The target is a peptidase inhibitor of family I36, from Pseudonocardiaceae.

Target sequence: MKPVRRFSAALLSLFAFSLMVVANPPSAQAQGSCPSGSYCIWVDVNFVWPYCWWPGDDGTYWNDWCSSNGGNEHLAADAATSYHNNGVPAEFDAIRSFREEWYGGSTLTWYAARGARVGWVGASANDDAESHYWYNG

Starting minibinder sequence: RKYKLTKEEYKEVLLSIKFWIERVMEAKKNRDKKGMKEAMKELDEILEEYPEFLKLIAKPYKKLKRYAQ

Here is the predicted structure of the unmutated complex.
């Protein structure tokens, strides 16, 4: 018997690794990369830099500065135009986003189920988000 | 006419902007209307002198003005 079977197993492993590599995009240019397990917002439509990400809750965006491609920062408060809930499956894996710090305001700017990826939040909600927490959706 | 900042000058201006934004928000939390107006005046002066930084805070800057009103 030949050890050719190791090639078949290696080929399947390489295919699995290739899929994993595609699922973990590099530092983004136009669309930004949202880390697994994080909630991400972008200043521009369609996931264009600058952007912020959080693995947890954030009670105020007024002291958060979103990363730019190459170093220029943007204040996170009232800047979100697109978002991606890239949370992992969990009991608290949805996002409640709020128009005021410390979860304030009479209504959410939006609710983002796990996996939601929205390129434009709409004119009425755009540039309103100032806090979020993870929610049992 | 624009005057180009050095990298070091850019960082210092940005740090000043961050400082005064946080002072406005601290004053708002404390219901310190006078402190809010004073911090807002400082921020306005920075952005008047360095208008290229407005794009980093454009929309939240309008909300800050409303708070300090």
């Amino acid at each position: 018997m030949k050890p050719v079977r190791r090639f078949s197993a290696a080929l399947l492993s390489l295919f699995a690794f290739s899929l994993m590599v595609v699922a973990n995009p590099p530092s983004a240019q136009a669309q930004g990369s949202c880390p697994s397990g994080s909630y991400c917002i972008w200043v521009d439509v369609n996931f264009v830099w600058p952007y912020c990400w959080w693995p947890g809750d954030d009670g105020t965006y007024w002291n958060d500065w979103c990363s730019s491609n190459g170093g220029n920062e943007h204040l996170a408060a009232d800047a979100a135009t697109s978002y991606h809930n890239n949370g992992v499956p969990a009991e608290f894996d949805a996002i409640r986003s709020f128009r005021e710090e410390w979860y304030g305001g009479s209504t959410l700017t939006w609710y983002a189920a796990r996996g939601a990826r929205v390129g434009w939040v709409g004119a009425s909600a755009n540039d309103d988000a100032e806090s979020h927490y993870w929610y049992n959706g | 006419r624009k005057y180009k900042l050095t990298k070091e000058e850019y960082k210092e201006v940005l740090l000043s902007i961050k400082f005064w934004i946080e002072r406005v928000m601290e004053a708002k939390k404390n219901r310190d209307k006078k402190g809010m107006k004073e911090a807002m005046k400082e921020l306005d002066e920075i952005l008047e002198e360095y208008p290229e930084f407005l794009k980093l805070i454009a929309k939240p800057y309008k909300k800050l003005k409303r708070y300090a009103q």

Every structure and every change in binding described here is a prediction, not a measurement.

Problem: Is K18I + I21M + K63R + Y67N expected to increase the binder's affinity for the target?

Solution: No; a large decrease is expected. In the starting binder, K18 and I21 lie against target W65, and K18 pairs with target E73. Binder K63 forms salt bridges with target D78 and E130, while binder Y67 only grazes the surface. The variant cannot be placed reliably on the target, so the loss cannot be traced to any one mutation.

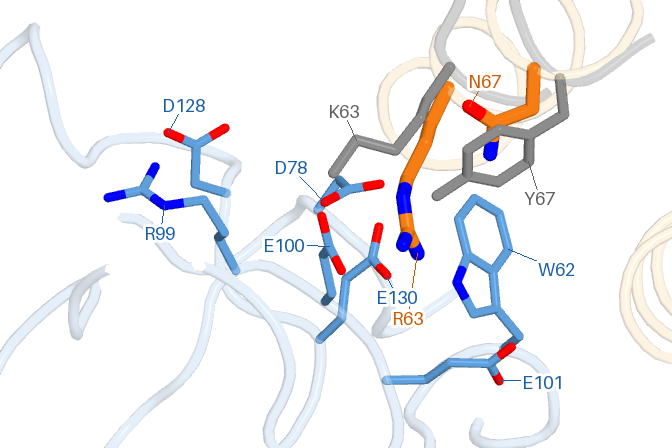
K63R + Y67N near target W62, D78 and E130, with old side chains in gray, new ones in orange and target residues in blue. Throughout, dashed lines are the polar contacts of just the one model drawn; a bond that most other predictions lack is treated as absent in the text.

Problem: What is the predicted net effect on binding when the running best, still the starting design, receives L56Q + I57R + P60M + K63D?

Solution: A large net loss is predicted. No convincing complex emerges. Binder I57 normally rests on target W65 and L75, and binder K63 faces target D78 and E130. Putting a charge on the hydrophobic patch and an acid beside the acids could each be costly, though this design does not separate them.

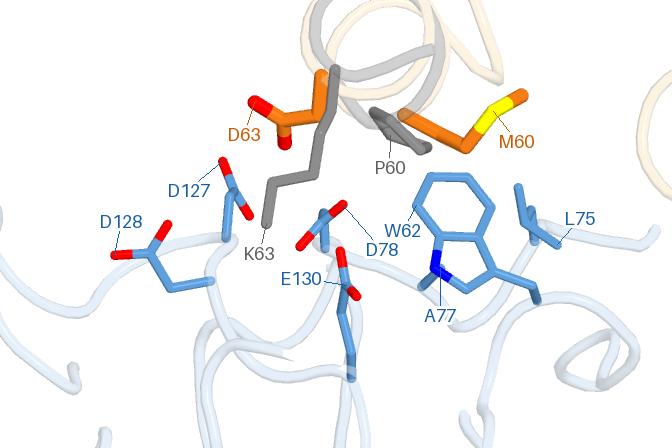
K63D + P60M beside target W62, L75, D78 and E130.

Problem: Would the K28R + M40L + L54K + L56N variant be expected to bind less well than the running best?

Solution: No, comparable binding is predicted, and the mutations are not kept. Binder R28 gains a salt bridge to target E100, while binder K63 loses its packing against target W62. Binder positions 40 and 54 make no lasting contact. Like the leucine before it, binder N56 hydrogen-bonds to target L75 backbone to backbone, an interaction that needs no particular side chain.

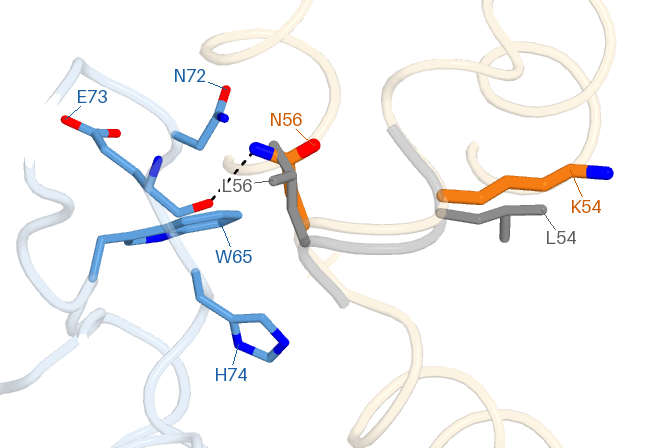
L56N + L54K with target W65, N72, E73 and H74.

Problem: Is E22D + I57L + Y67F expected to raise affinity?

Solution: No; essentially no change is expected, and the starting design stays. The shorter acid at binder position 22 only brushes target N63, and binder L57 keeps target L75 but loses W65. In the shifted pose, binder F67 settles against target W62 and binder K28 pairs with target E101. The gains and losses may simply cancel.

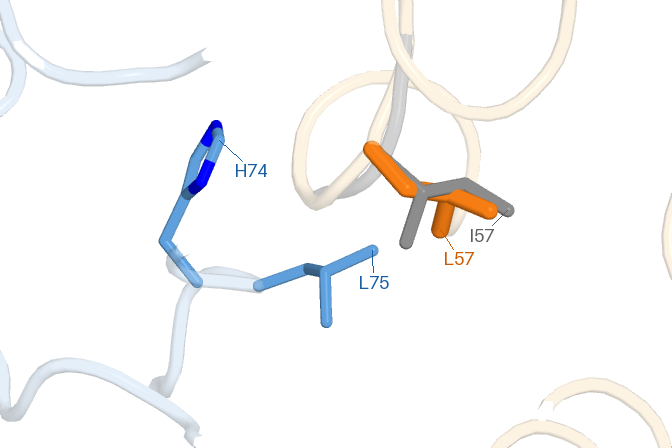
I57L next to target H74 and L75.

Problem: What is the computed net effect of K29R on binding?

Solution: A net gain is predicted, and this design becomes the running best. The lysine, on the binder's first helix, has no steady partner, whereas the arginine forms a salt bridge with target E101. This mutation stands alone, so the credit is its own. Arginine's longer reach and broad guanidinium group probably make the acid easier to engage.

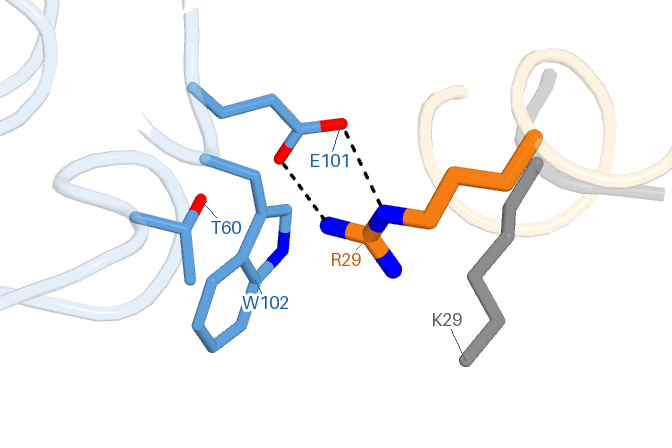
K29R with target T60, E101 and W102.

Problem: Would weaker binding be expected from Y10D + E12K + M25K + L56K?

Solution: Yes, much weaker binding is predicted. Binder position 10 loses its hydrogen bond to target N72. Binder K25 stays against target W62 and adds a salt bridge to target E101, but the binder moves: its K18 and I21 leave target W65, and K18 parts from target E73. The new charge pair seems a poor exchange for that much of the first helix's hold.

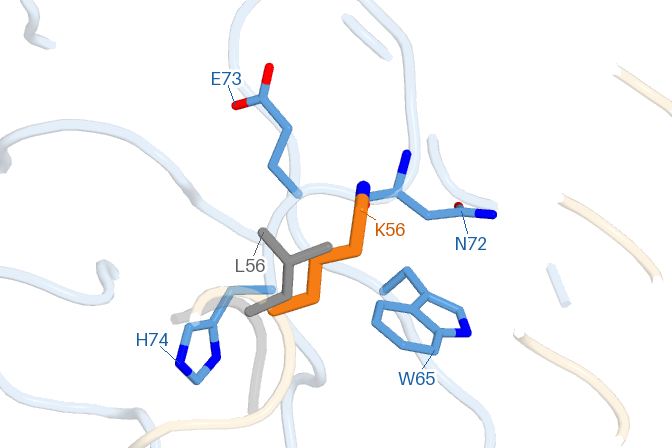
L56K beside target W65, N72, E73 and H74.

Problem: Is K4P + I17V + A58D expected to increase affinity?

Solution: Yes, an increase is expected, and all three mutations are carried forward. Where alanine has no stable contact, binder D58 hydrogen-bonds to target H74. Neighboring binder K59 also comes to rest on that histidine, although binder K63 leaves target W62. Binder position 4 stays clear of the target, and position 17 still only skims target W65. The aspartate is therefore the likeliest contributor, but it is not tested alone.

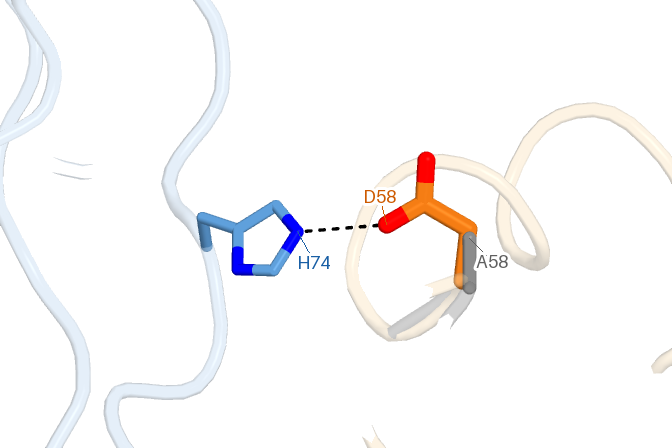
A58D and target H74.

Problem: What is the net effect of altering the running best with L14V + I21V + K55E + L56F?

Solution: A net loss in binding is predicted. Binder L14 and I21 both cover target W65, and the valines that replace them no longer do, presumably because they are too short. Binder F56 picks up contact with that tryptophan but gives up the backbone hydrogen bond to target H74. Binder position 55 remains at the fringe.

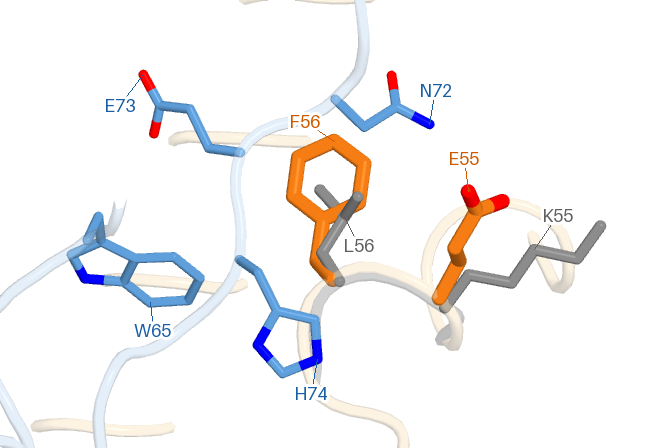
L56F + K55E near target W65, N72, E73 and H74.

Problem: Would the K11S + S16A + K37R + P60A variant be expected to bind less well?

Solution: No; better binding is predicted, and this becomes the running best. Of the mutated positions, only 60 touches the target steadily. Proline there meets target W62, L75 and A77, while alanine keeps just W62, and binder I21 trades target L75 for W62. These contacts do not readily explain the gain. Alanine may suit the third helix better than proline does, but the other mutations could also contribute.

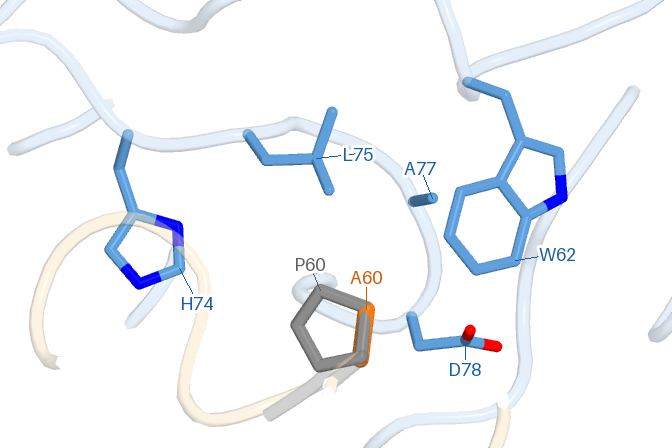
P60A among target W62, L75, A77 and D78.

Problem: Is L64M expected to strengthen binding?

Solution: No; a large decrease in affinity is expected. Binder L64 sits against target W62, and with methionine there the binder has no dependable placement. Both side chains are hydrophobic, so that property alone is not enough. The branched, less flexible leucine may fit the indole ring better.

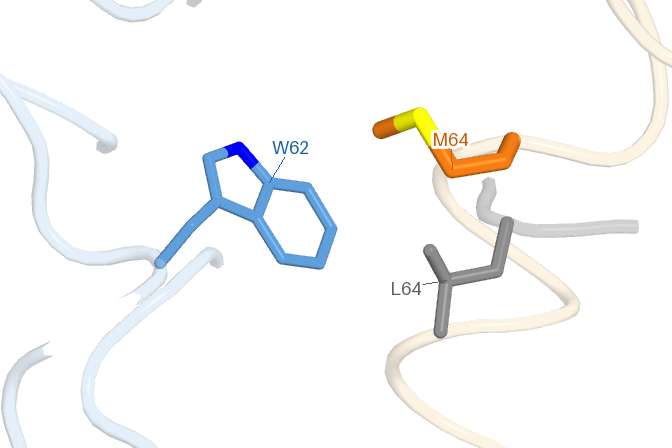
L64M beside target W62.

Problem: What net effect does M25F + K59R + L64Y have on modelled binding?

Solution: A large net loss is predicted. The bound arrangement becomes uncertain, leaving only the old contacts as a guide. Binder M25 and L64 both lean on target W62, where aromatic replacements may be too bulky. Binder K59 hydrogen-bonds to target T81 and the backbone of target V43 and pairs with target D127, a setting that arginine may not fit despite its matching charge.

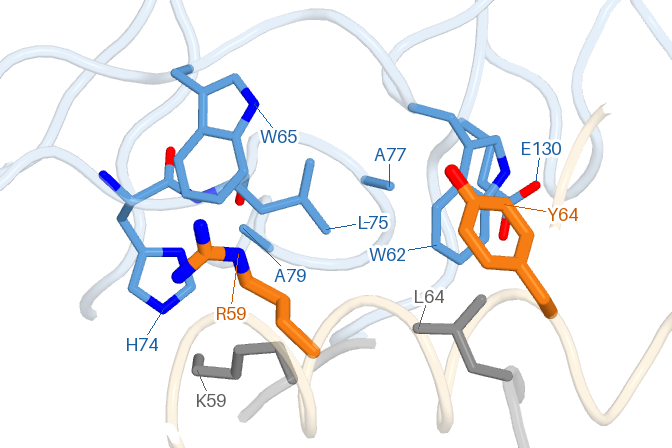
K59R + L64Y with target W62, H74, L75 and A79.

Problem: Would K18L + R29H + D58T be expected to weaken binding?

Solution: Yes, far weaker binding is predicted. Each mutation replaces a binder residue with a polar partner: K18 pairs with target E73, R29 pairs with target E101, and D58 hydrogen-bonds to target H74. Leucine is uncharged and histidine mostly so, making lost salt bridges a plausible cause, though there is no trustworthy pose to confirm it.

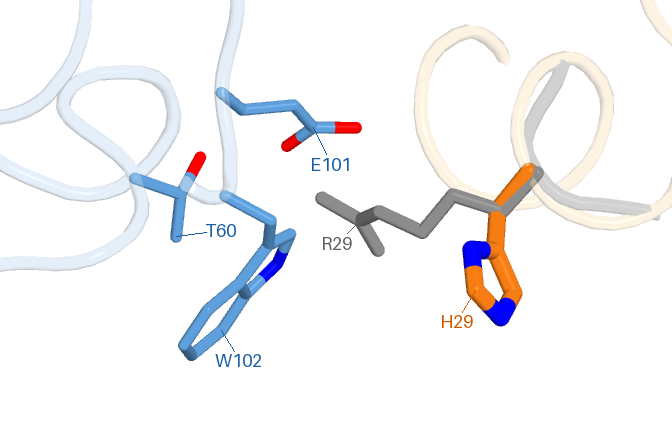
R29H near target T60, E101 and W102.

Problem: Is E22I + L56V + I57N + A60Q expected to improve affinity?

Solution: No; a decrease is expected. Binder Q60 reaches further than alanine, touching target L75 and D78 and hydrogen-bonding to the backbone of target A77, and binder I22 keeps the contact with target N63. However, the pose changes and binder positions 56 and 57 both disengage. Losing their backbone hydrogen bonds and hydrophobic packing probably outweighs what glutamine adds.

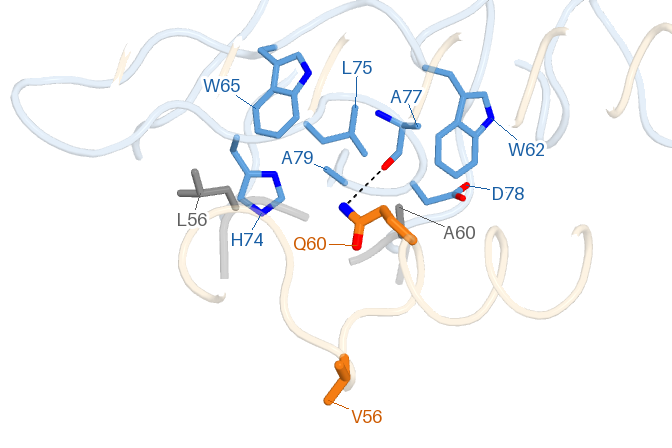
A60Q + L56V with target W62, W65, H74, L75 and A77.

Problem: What is the net effect when the running best receives S11K + R37K + D44E?

Solution: A large net loss in binding is predicted. The variant finds no well-defined place on the target, yet none of these binder positions has a steady target contact in the running best, and the first two merely return to their starting residues. The contacts do not explain this result.

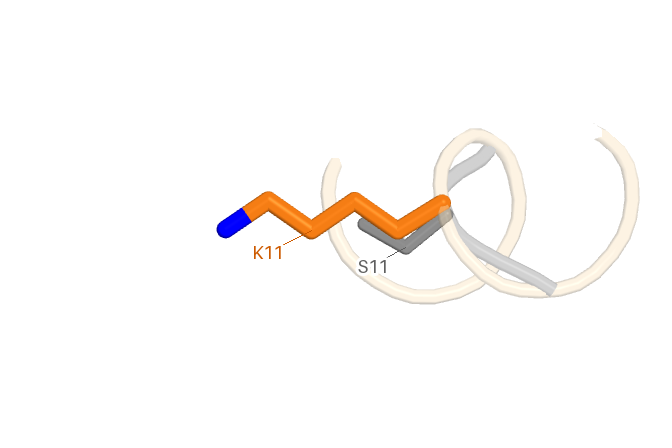
S11K on the binder, with no target residue close enough to be drawn.

Problem: Would the Y10V + L56F + K63G variant be expected to bind less well than the running best?

Solution: Yes, weaker binding is predicted. Binder V10 lacks the tyrosine's hydrogen bond and packing with target N72, and binder G63 has no side chain to pair with target D78 and E130. Binder F56 keeps its backbone bond to target L75 but not to H74. Binder L14 also leaves target W65, and binder I21 leaves target W62, so the cost may be spread across the interface.

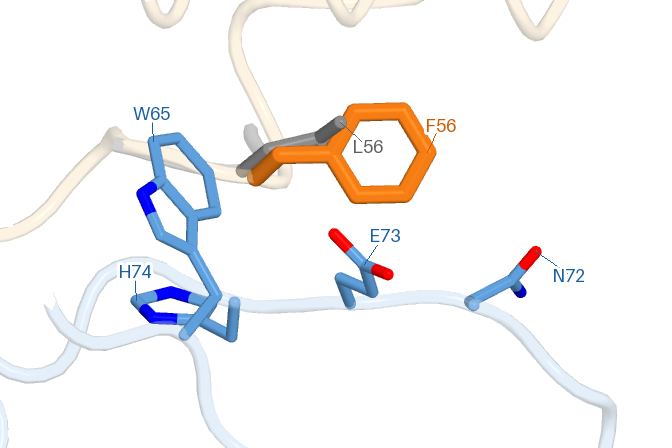
L56F next to target W65, N72, E73 and H74.

Problem: Is R29K expected to increase affinity?

Solution: No; a large decrease is expected. This reversal removes the arginine that pairs with target E101, and the complex is no longer predicted with confidence. Swaps in both directions now favor arginine, suggesting that geometry matters as well as charge. The starting design does dock with lysine here, so the severity apparently depends on the rest of the sequence.

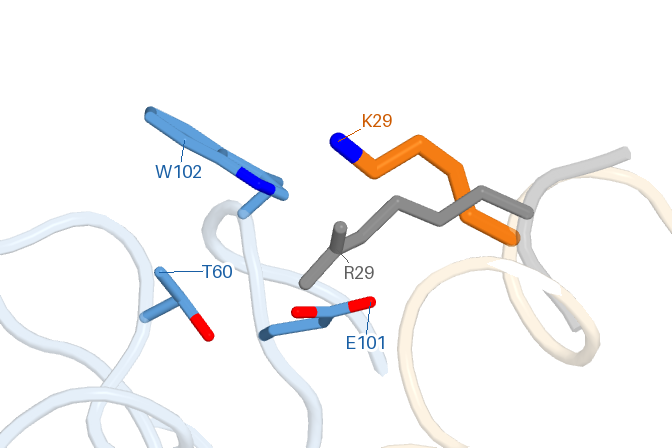
R29K with target T60, E101 and W102.

Problem: What is the net effect of M25F on its own?

Solution: A large net loss in binding is predicted. Phenylalanine still meets target W62, but the binder repositions. Its L56 and K59 gain packing, while its Y10, L14 and I21 lose interactions with target N72, W65 and W62, respectively. The rigid ring may displace the first helix where flexible methionine lets it settle.

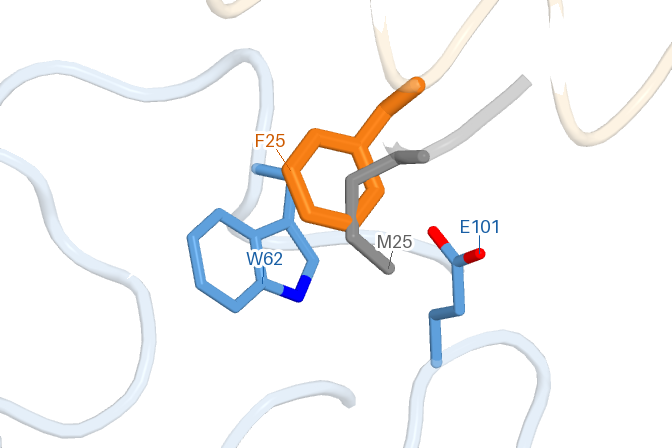
M25F beside target W62 and E101.

Problem: Would weaker binding be expected from K18A + M25I + K59M?

Solution: Yes, much weaker binding is predicted. No reliable complex is obtained, so the explanation rests on what is removed. Alanine cannot reproduce binder K18's contacts with target W65 and E73, and isoleucine changes the shape offered to target W62. Methionine resembles the stem of binder K59 but lacks the charged tip that engages target T81 and D127. Any of these could contribute.

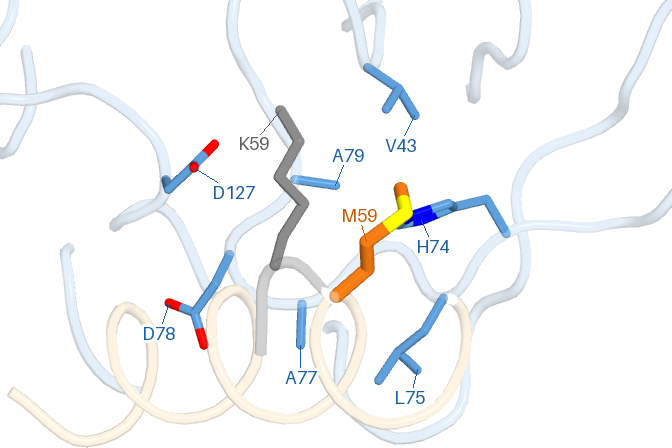
K59M among target V43, H74, A79 and D127.

The best design overall carries K4P + K11S + S16A + I17V + K29R + K37R + A58D + P60A. It is predicted to bind far better than the starting design, and its interface is modelled with confidence.

Final sequence: RKYPLTKEEYSEVLLAVKFWIERVMEAKRNRDKKGMREAMKELDEILEEYPEFLKLIDKAYKKLKRYAQ

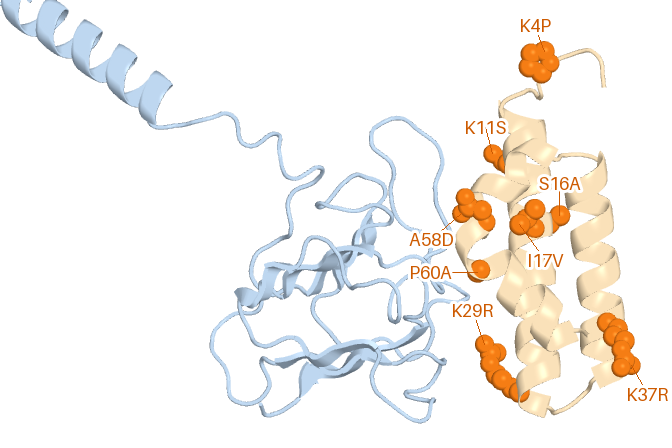
The whole final complex, with the target in pale blue, the binder in pale orange and side chains that differ from the start as orange spheres.

What, then, does this target want from a binder? The predictions favor well-fitted aliphatic side chains around its tryptophans. Binder L14, I21, I57 and the stem of K18 cover target W65, while binder I21, M25, A60 and L64 surround target W62. Single mutations show a predicted preference for methionine over phenylalanine at binder position 25, and for leucine over methionine at 64.

Around this core, the predictions favor positive charges facing the target's acids: binder K18 for target E73, binder R29 for target E101, binder K59 for target D127, and binder K63 for target D78 and E130. Of these, only the arginine is tested in isolation. The target loop from N72 to L75 is met by hydrogen bonds from binder Y10, D58 and the backbone at binder positions 55 and 56.

The predictions argue against shortening the side chains that cover target W65, removing or reversing the paired charges, and adding a contact at the price of unseating the first helix, though much of that evidence comes from combined mutations. Even conservative swaps and mutations outside the interface can sharply lower predicted binding, so neither should be assumed harmless.